Designing an antibody Fv against a glutaredoxin-like protein

The target is a glutaredoxin-like protein, and the binder is an antibody Fv with two chains, VH and VL.

Target sequence: MSNHVTLYTTTWCPFCQRLTKALDRTNTPYTNIDVEQDLDAAAWVESVNDGNRVVPTVKYSDGTHATNPPASEVRRKLEELSS

Starting design: VH: QVQLQQSGAELVKPGASVKLSCKASGYTSTYFAMYWVKQRPGQGLEWIGEIESDTGETNFNEKFKSKATLTVDKSSSTAYMQLSSLTSEDSAVYYCTRFDQIMYWGQGTLVTVSA VL: DIQMTQSPASLSVSVGETVTITCRASENIGKSLAWYQQKQGKSPQLLVYAGNRLADGVPSRFSGSGSGTQYSLKINSLQSEDFGSYYCQHFGADYMTFGGGTKLEIK

The predicted pose of the binder on its target:
């Protein structure tokens, strides 16, 4: 279940903290990657955001991604992927 | 590019209510969080609360929970703060702020509560 | 509830001097800290974010440092346009808090 949703974050980004807090509150499984500690992750985030390191960015197990989605969108997508 | 435009100054009597607005421009996204900050003359910055546009959920500094009501209109990218039961302690400049990789600030709205 | 203690409350200094302003958090805030300059009658303007990252357009005489609970803003070779008020800010997931501010005045 945690392999359906990967969050690309930094520890200091308020929307990253908002997203993880909201997902934790609903027990929504995810994997978290700190892009300041993983250069390949940072490069991927930049590649899907017009060269900008925009966080949070979410990658789904079906190969799609979303930039700064609300937690409700992430939960809907996870339900689709888990069925 | 991102701009937060706040409503004009207010002169109000004690006991009244006032509704302040904060309109965002320069974005096509409807997902945001808007934060409100109070600054009394010659004093520091004080967080009031925030509202999240997807759910309408709010979080408040406990000091302001009974004073302020926050709403958002997603279609116009406008957030509102209503201040109730005004006293002289409510005379201040009120800022809205919005995070988009950094914090952006509105120009502030002066509220003066005077008999 | 995280408390931010900013010092000093005011400074009277001359152009060309170097100034350091500090903020102490009541617990580890993981570099979730920003510094702002506020001119009289204006909204706060971002100087530093993420503890030590200089915002676009901010002169290099400004720098931020620190980690954990202790953070500093340094201004080298003060210019006349640097006088005003300075605030640190911690921004959590669904709250924010500010230091008490530092008024930087010309001697």

The site centers on target Trp12, Cys13, Pro14 and Phe15. Gln17, Arg18 and Lys21 follow along a helix, with Glu36, Arg53 to Val55 and Asn68 to Ser72 nearby. Numbering is sequential along each chain, and residues not marked VH or VL are the target's. Nothing here has been made or tested: structures and outcomes alike are computed. Each design is compared with the working design, the best so far.

What does VH D54N do to the starting design? VH Asp54 rests against Pro70 and hydrogen-bonds to Ser72. The mutation is expected to reduce affinity greatly. The model cannot place this variant reliably, so any explanation is tentative, but a neutral amide may be a poorer partner for the serine hydroxyl than a carboxylate.

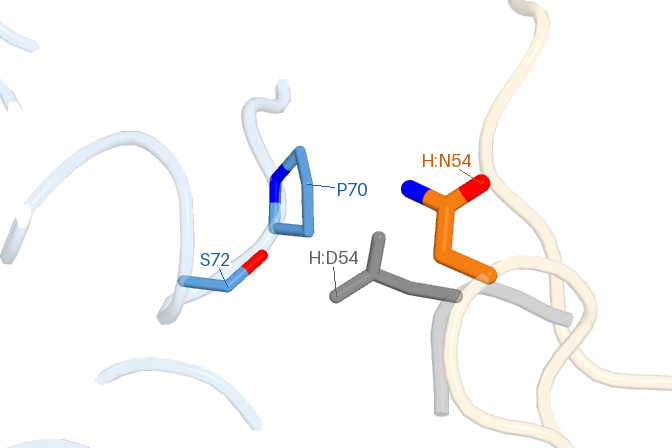
VH D54N is laid onto the earlier pose beside Pro70 and Ser72, with the old side chain gray, the new one orange and target residues blue. These views use one predicted model apiece and draw its polar contacts as dashes; some don't hold up in repeat predictions, and the text doesn't count them.

How about VL F91H, where the phenylalanine lies against Pro14? The modelled interaction gets stronger, and this becomes the working design. Histidine keeps the proline contact, while VL Ala93 gains one with Arg18. A smaller, more polar ring may let this loop settle closer to the helix.

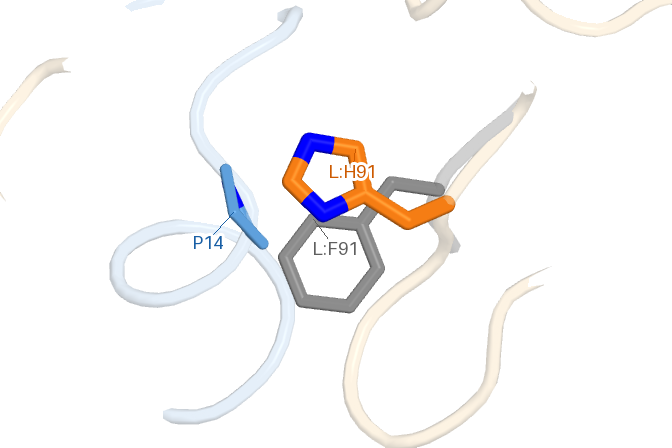
VL F91H is shown with Pro14.

What follows from VL D94Y, which replaces an aspartate salt-bridged to Lys21? It is expected to enhance affinity and is carried forward. The tyrosine lies along Arg18 and Lys21, VH Glu52 gains a salt bridge to Arg18, and VL Ala93 reaches Lys21. Arginine and lysine have long hydrocarbon stems, and covering these probably repays the lost charge pair.

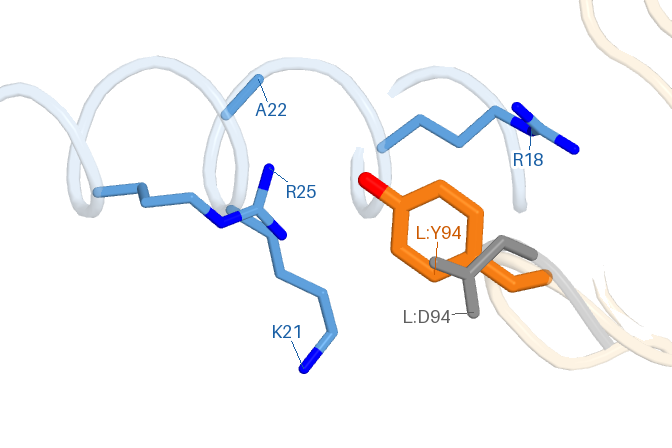
VL D94Y is shown with Arg18, Lys21, Ala22 and Arg25.

Now, what of VH Y31N plus VL A50V+A93Y+Y94W? VH Tyr31 touches Phe15, Asn68, Pro69 and Pro70, and VL Ala50 touches Trp12. VL Ala93 meets Gln17, Arg18 and Lys21, and VL Tyr94 covers the latter two. By the model, this design is far less likely to bind. No dependable pose emerges. Losing a ring on VH while crowding VL could explain it, but the mutations cannot be judged separately.

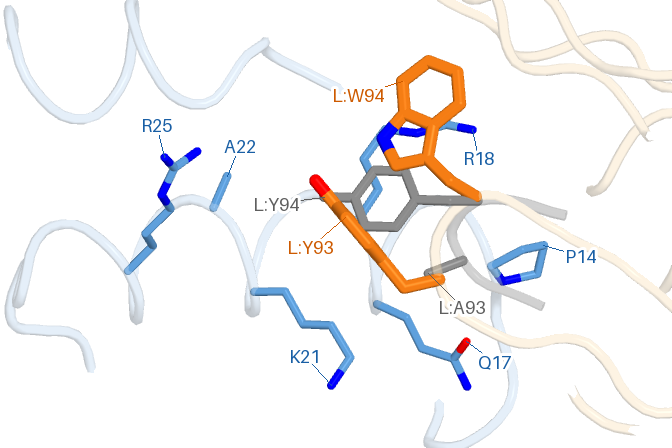
VL A93Y+Y94W is shown with Pro14, Gln17, Arg18 and Lys21.

How does VH Q101Y compare? The glutamine touches Val54 and hydrogen-bonds to the backbone of Val55. The mutation is computed to be unfavorable. Tyrosine loses both interactions and only grazes Trp12 and Arg53, suggesting that the slim amide reaches a backbone group the ring cannot.

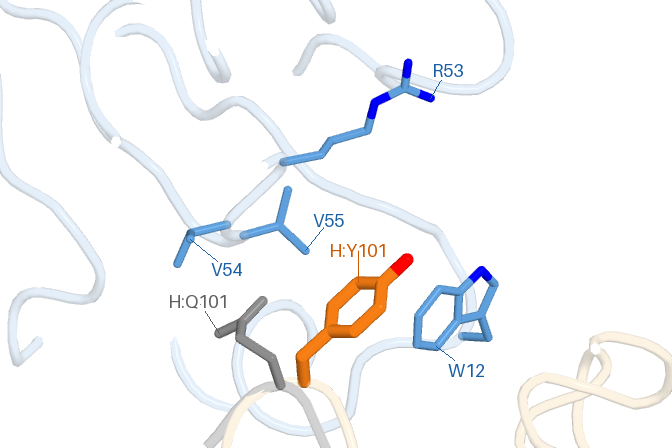
VH Q101Y is shown with Trp12, Arg53, Val54 and Val55.

What happens with VH F32L, at a residue that only brushes Phe15? The design underperforms badly in silico. Leucine brushes Phe15 too, but its surroundings shift. VH Ser29 and the VH Tyr31 backbone gain hydrogen bonds to Asn68, while VH Tyr31 leaves Pro69 and VH Asp54 loses Pro70 and Ser72. The phenylalanine probably supports the loops that make these contacts.

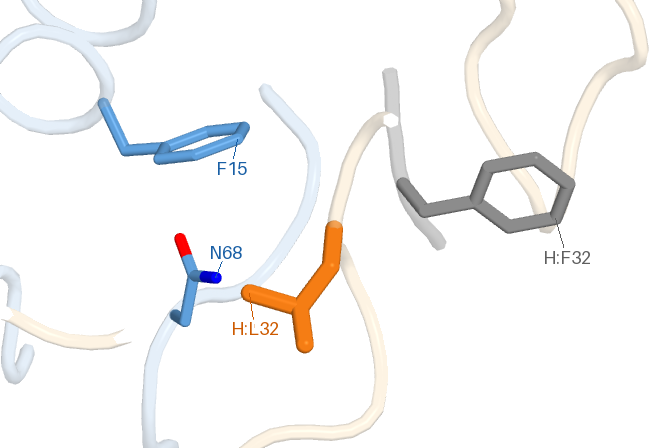
VH F32L is shown with Phe15 and Asn68.

Where does VH Y35D+F99M plus VL S32D+G92L lead? VH Tyr35 hydrogen-bonds to Arg18, and VH Phe99 covers Cys13, Pro14 and Phe15. VL Ser32 touches Trp12 and bonds to its backbone, while VL Gly92 skims Pro14 and Gln17. The modelled interaction gets much weaker. Both hydrogen bonds go, methionine misses Cys13, leucine adds little, and VH Glu52 parts from Arg18. Together these losses seem to outweigh the new contacts of VL Lys31 with Trp12 and Glu36.

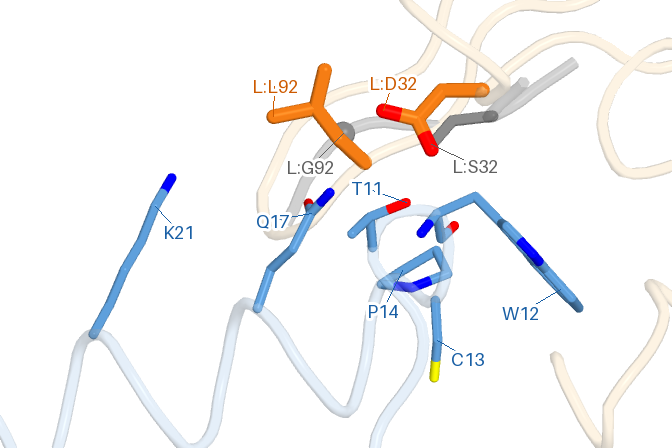
VL S32D+G92L is shown with Trp12, Pro14, Gln17 and Lys21.

And VL A93Y alone? The alanine touches Gln17 and Lys21, and its backbone hydrogen-bonds to Gln17 and Arg18. The mutation is computed to be strongly unfavorable. Tyrosine touches all three residues, yet the bond to Gln17 and the salt bridge from VH Glu52 to Arg18 disappear. Bulk here probably disturbs the polar network along the helix.

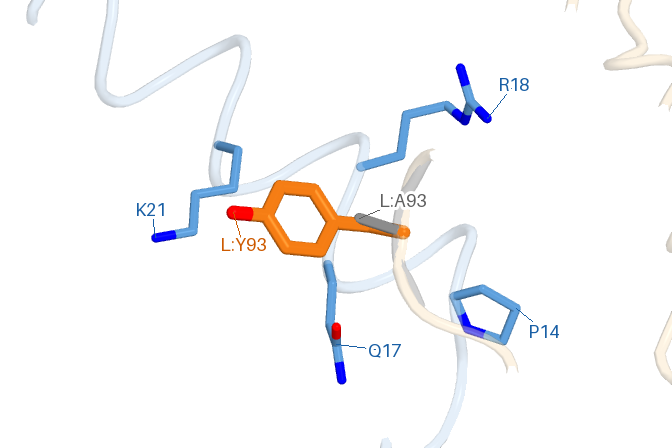
VL A93Y is shown with Pro14, Gln17, Arg18 and Lys21.

What comes of VH Y31F+Y35A plus VL S32N+A50V? The VH tyrosines meet the patch around Phe15 and Pro70 and the Arg18 side chain, respectively, and both VL residues touch Trp12. A large drop in affinity is predicted. Trp12 stays covered, and the asparagine bonds to Gln17. However, VH Phe31 misses Pro69 and Pro70, VH Ala35 has no lasting contact, VH Asp54 leaves Pro70, and VH Gln101 loses both valines. VH appears to loosen broadly, though no one mutation can be blamed.

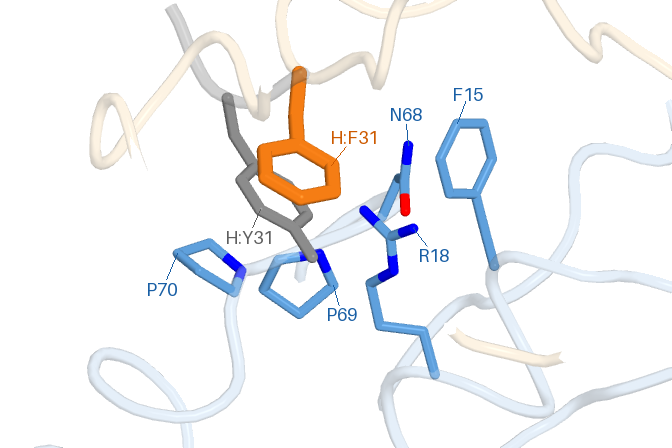
VH Y31F is shown with Phe15, Asn68, Pro69 and Pro70.

How does VL A50M+H91S+A93V+Y94Q fare? The old residues touch Trp12, Pro14 and the helix from Gln17 to Lys21. It is much less likely to bind, by the model, which finds no trustworthy arrangement for the complex. Removing two rings while enlarging two alanines may spoil the fit of VL.

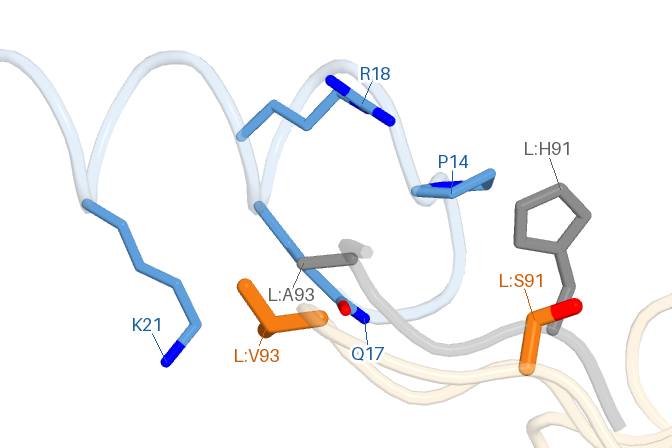
VL A93V+H91S is laid onto the earlier pose beside Pro14, Gln17, Arg18 and Lys21.

What about VH A33V+T55N plus VL S32F+A93G? VH Ala33 touches Phe15, VH Thr55 has no lasting contact, VL Ser32 meets Trp12, and VL Ala93 sits against the helix. This combination outperforms the working design in silico and replaces it. VH Val33 reaches Phe15 and Arg18, VH Asn55 stays clear of the target, and VL Phe32 spreads over Trp12, Cys13, Pro14 and Gln17. VL Gly93 keeps the backbone bond to Arg18, VL Gly92 gains one to Gln17, and VL Lys31 and VL Arg53 close on Trp12, although VH Tyr35 loses its bond to Arg18. Fuller nonpolar coverage is a plausible cause, but the credit belongs to the set.

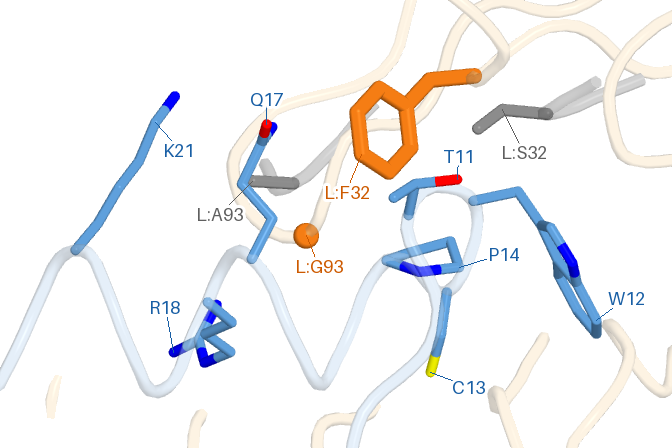
VL S32F+A93G is shown with Trp12, Cys13, Pro14, Gln17 and Arg18.

What does VH Q101Y do in this new setting, where the glutamine still meets Val54 and Val55? The modelled interaction gets weaker. This time tyrosine keeps the Val54 contact, but it again lacks the bond to the Val55 backbone, which points to that bond as the important loss.

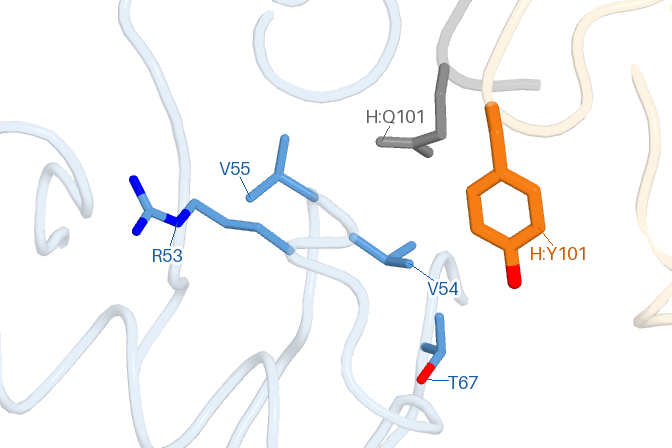
VH Q101Y is shown with Arg53, Val54, Val55 and Thr67.

How does the model judge VH Y31S+F99M plus VL K31Y+G92E? VH Tyr31 covers Phe15, Pro69 and Pro70, and VH Phe99 spans Cys13 to Phe15. VL Lys31 touches Trp12, and VL Gly92 bonds to Gln17. The set is expected to reduce affinity sharply. The new tyrosine meets Thr11 and Trp12, and the glutamate pairs with Lys21 and bonds to Gln17. But serine keeps only Pro70, methionine misses Cys13, and the bonds to Ser72 and Val55 vanish. Gains at the rim apparently cannot offset these losses.

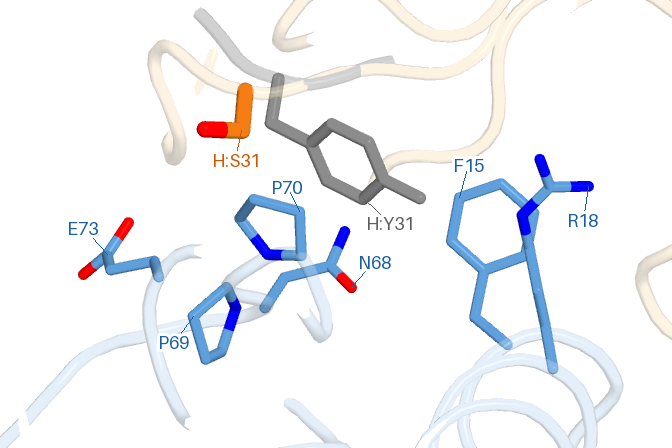
VH Y31S is shown with Phe15, Asn68, Pro69 and Pro70.

What is the effect of VH S53P, at a serine with no lasting target contact? It is computed to be unfavorable. Proline makes no such contact either, so the contacts offer no explanation. Its rigid backbone might strain the loop carrying VH Glu52 and VH Asp54.

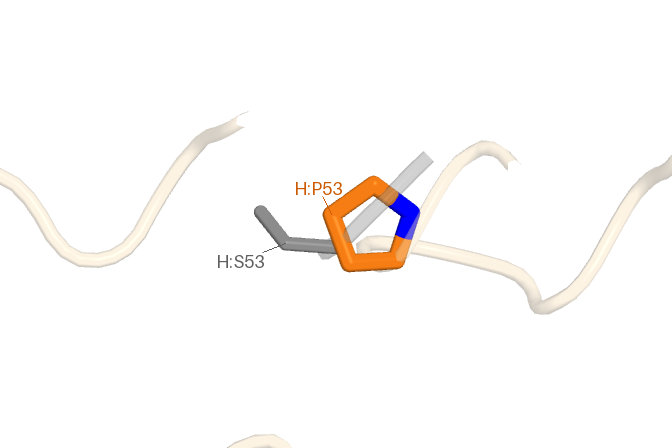
VH S53P is shown with no target residue close enough to draw.

What if VL K31A shortens a lysine that touches Trp12? Predicted affinity is about the same, and the working design stays. Alanine still touches Trp12, so the lysine's length and charge seem dispensable.

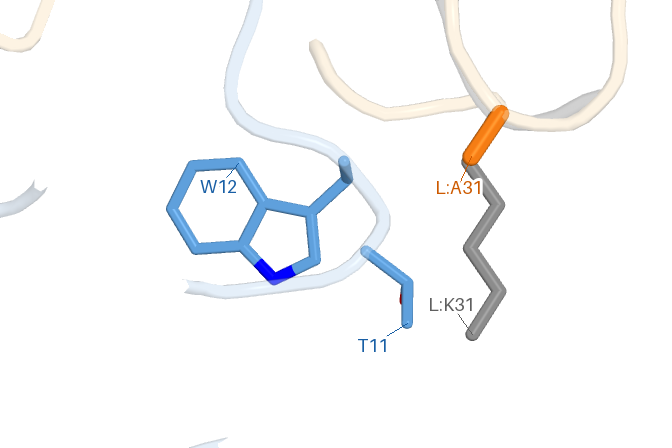
VL K31A is shown with Thr11 and Trp12.

And VL Y49H, at a framework tyrosine that also meets Trp12? The mutation is computed to be roughly neutral and is not kept. Histidine preserves the contact, suggesting that either ring serves.

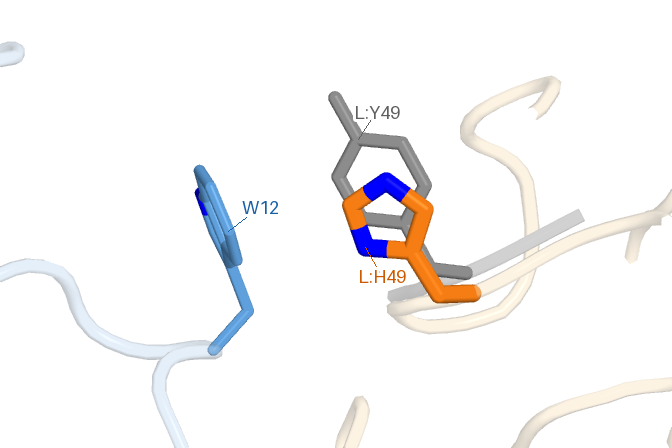
VL Y49H is shown with Trp12.

What happens when VL Y94D returns aspartate to the place where tyrosine covers Arg18 and Lys21? The design underperforms in silico. The salt bridge to Lys21 comes back, but the contact with Arg18 goes. This agrees with the forward mutation: an exposed charge pair is probably worth less here than a ring across both side chains.

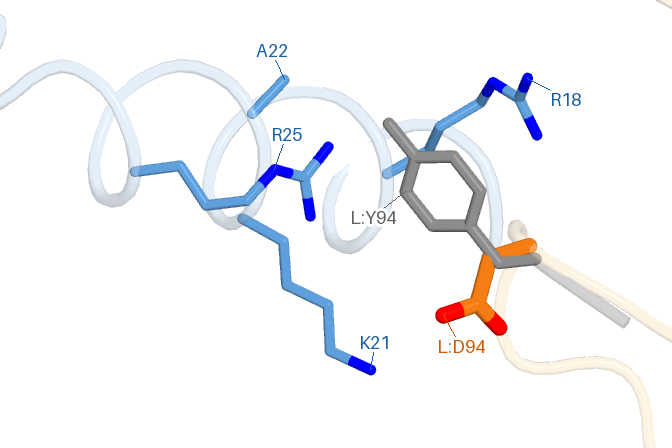
VL Y94D is shown with Arg18, Lys21, Ala22 and Arg25.

What does VH F99V do, given that the phenylalanine spans Cys13, Pro14 and Phe15? Binding becomes less likely, by the model. Valine reaches only Phe15. Methionine also missed Cys13 in the combined designs, so the position seems to need the breadth of a ring as well as nonpolar character.

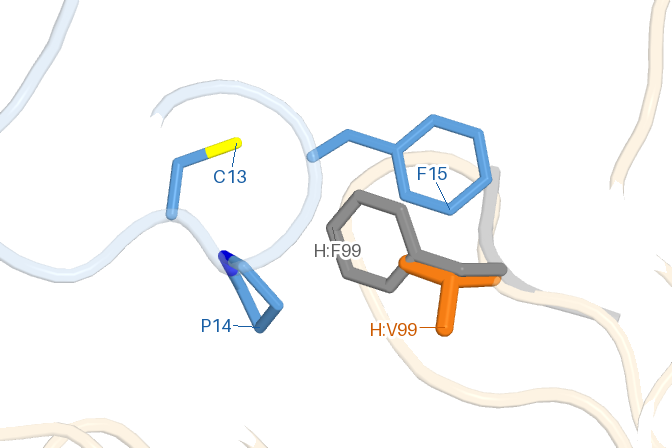
VH F99V is shown with Cys13, Pro14 and Phe15.

The best design overall carries VH A33V+T55N plus VL S32F+F91H+A93G+D94Y. It far outperforms the starting design in silico, and its interface is modelled with confidence.

Final design: VH: QVQLQQSGAELVKPGASVKLSCKASGYTSTYFVMYWVKQRPGQGLEWIGEIESDNGETNFNEKFKSKATLTVDKSSSTAYMQLSSLTSEDSAVYYCTRFDQIMYWGQGTLVTVSA VL: DIQMTQSPASLSVSVGETVTITCRASENIGKFLAWYQQKQGKSPQLLVYAGNRLADGVPSRFSGSGSGTQYSLKINSLQSEDFGSYYCQHHGGYYMTFGGGTKLEIK

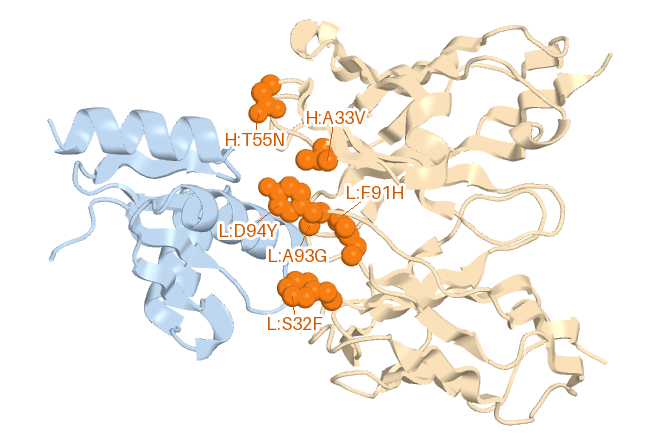
The final complex is shown with the target pale blue, the binder pale orange and the side chains that differ from the start as orange spheres.

What, then, does this target want? The predictions favor aromatic cover from Trp12 to Phe15, with phenylalanine at VH 99 and histidine at VL 91. VL Phe32, VH Val33 and VH Tyr31 extend that cover, though they are judged only within combinations. Along the helix, they favor tyrosine at VL 94 and small residues at VL 92 and 93, whose backbones bond to Gln17 and Arg18, with VH Glu50 and VH Glu52 pairing with Arg18. They also favor VH Asp54 for Ser72, VH Gln101 for the Val55 backbone, and VH Phe32 as a likely support. VL 31 and VL 49 show some tolerance. They disfavor bulk at VL 93, proline at VH 53, a small residue at VH 99, and trading the polar partners of Ser72 and Val55 for side chains that bond less well.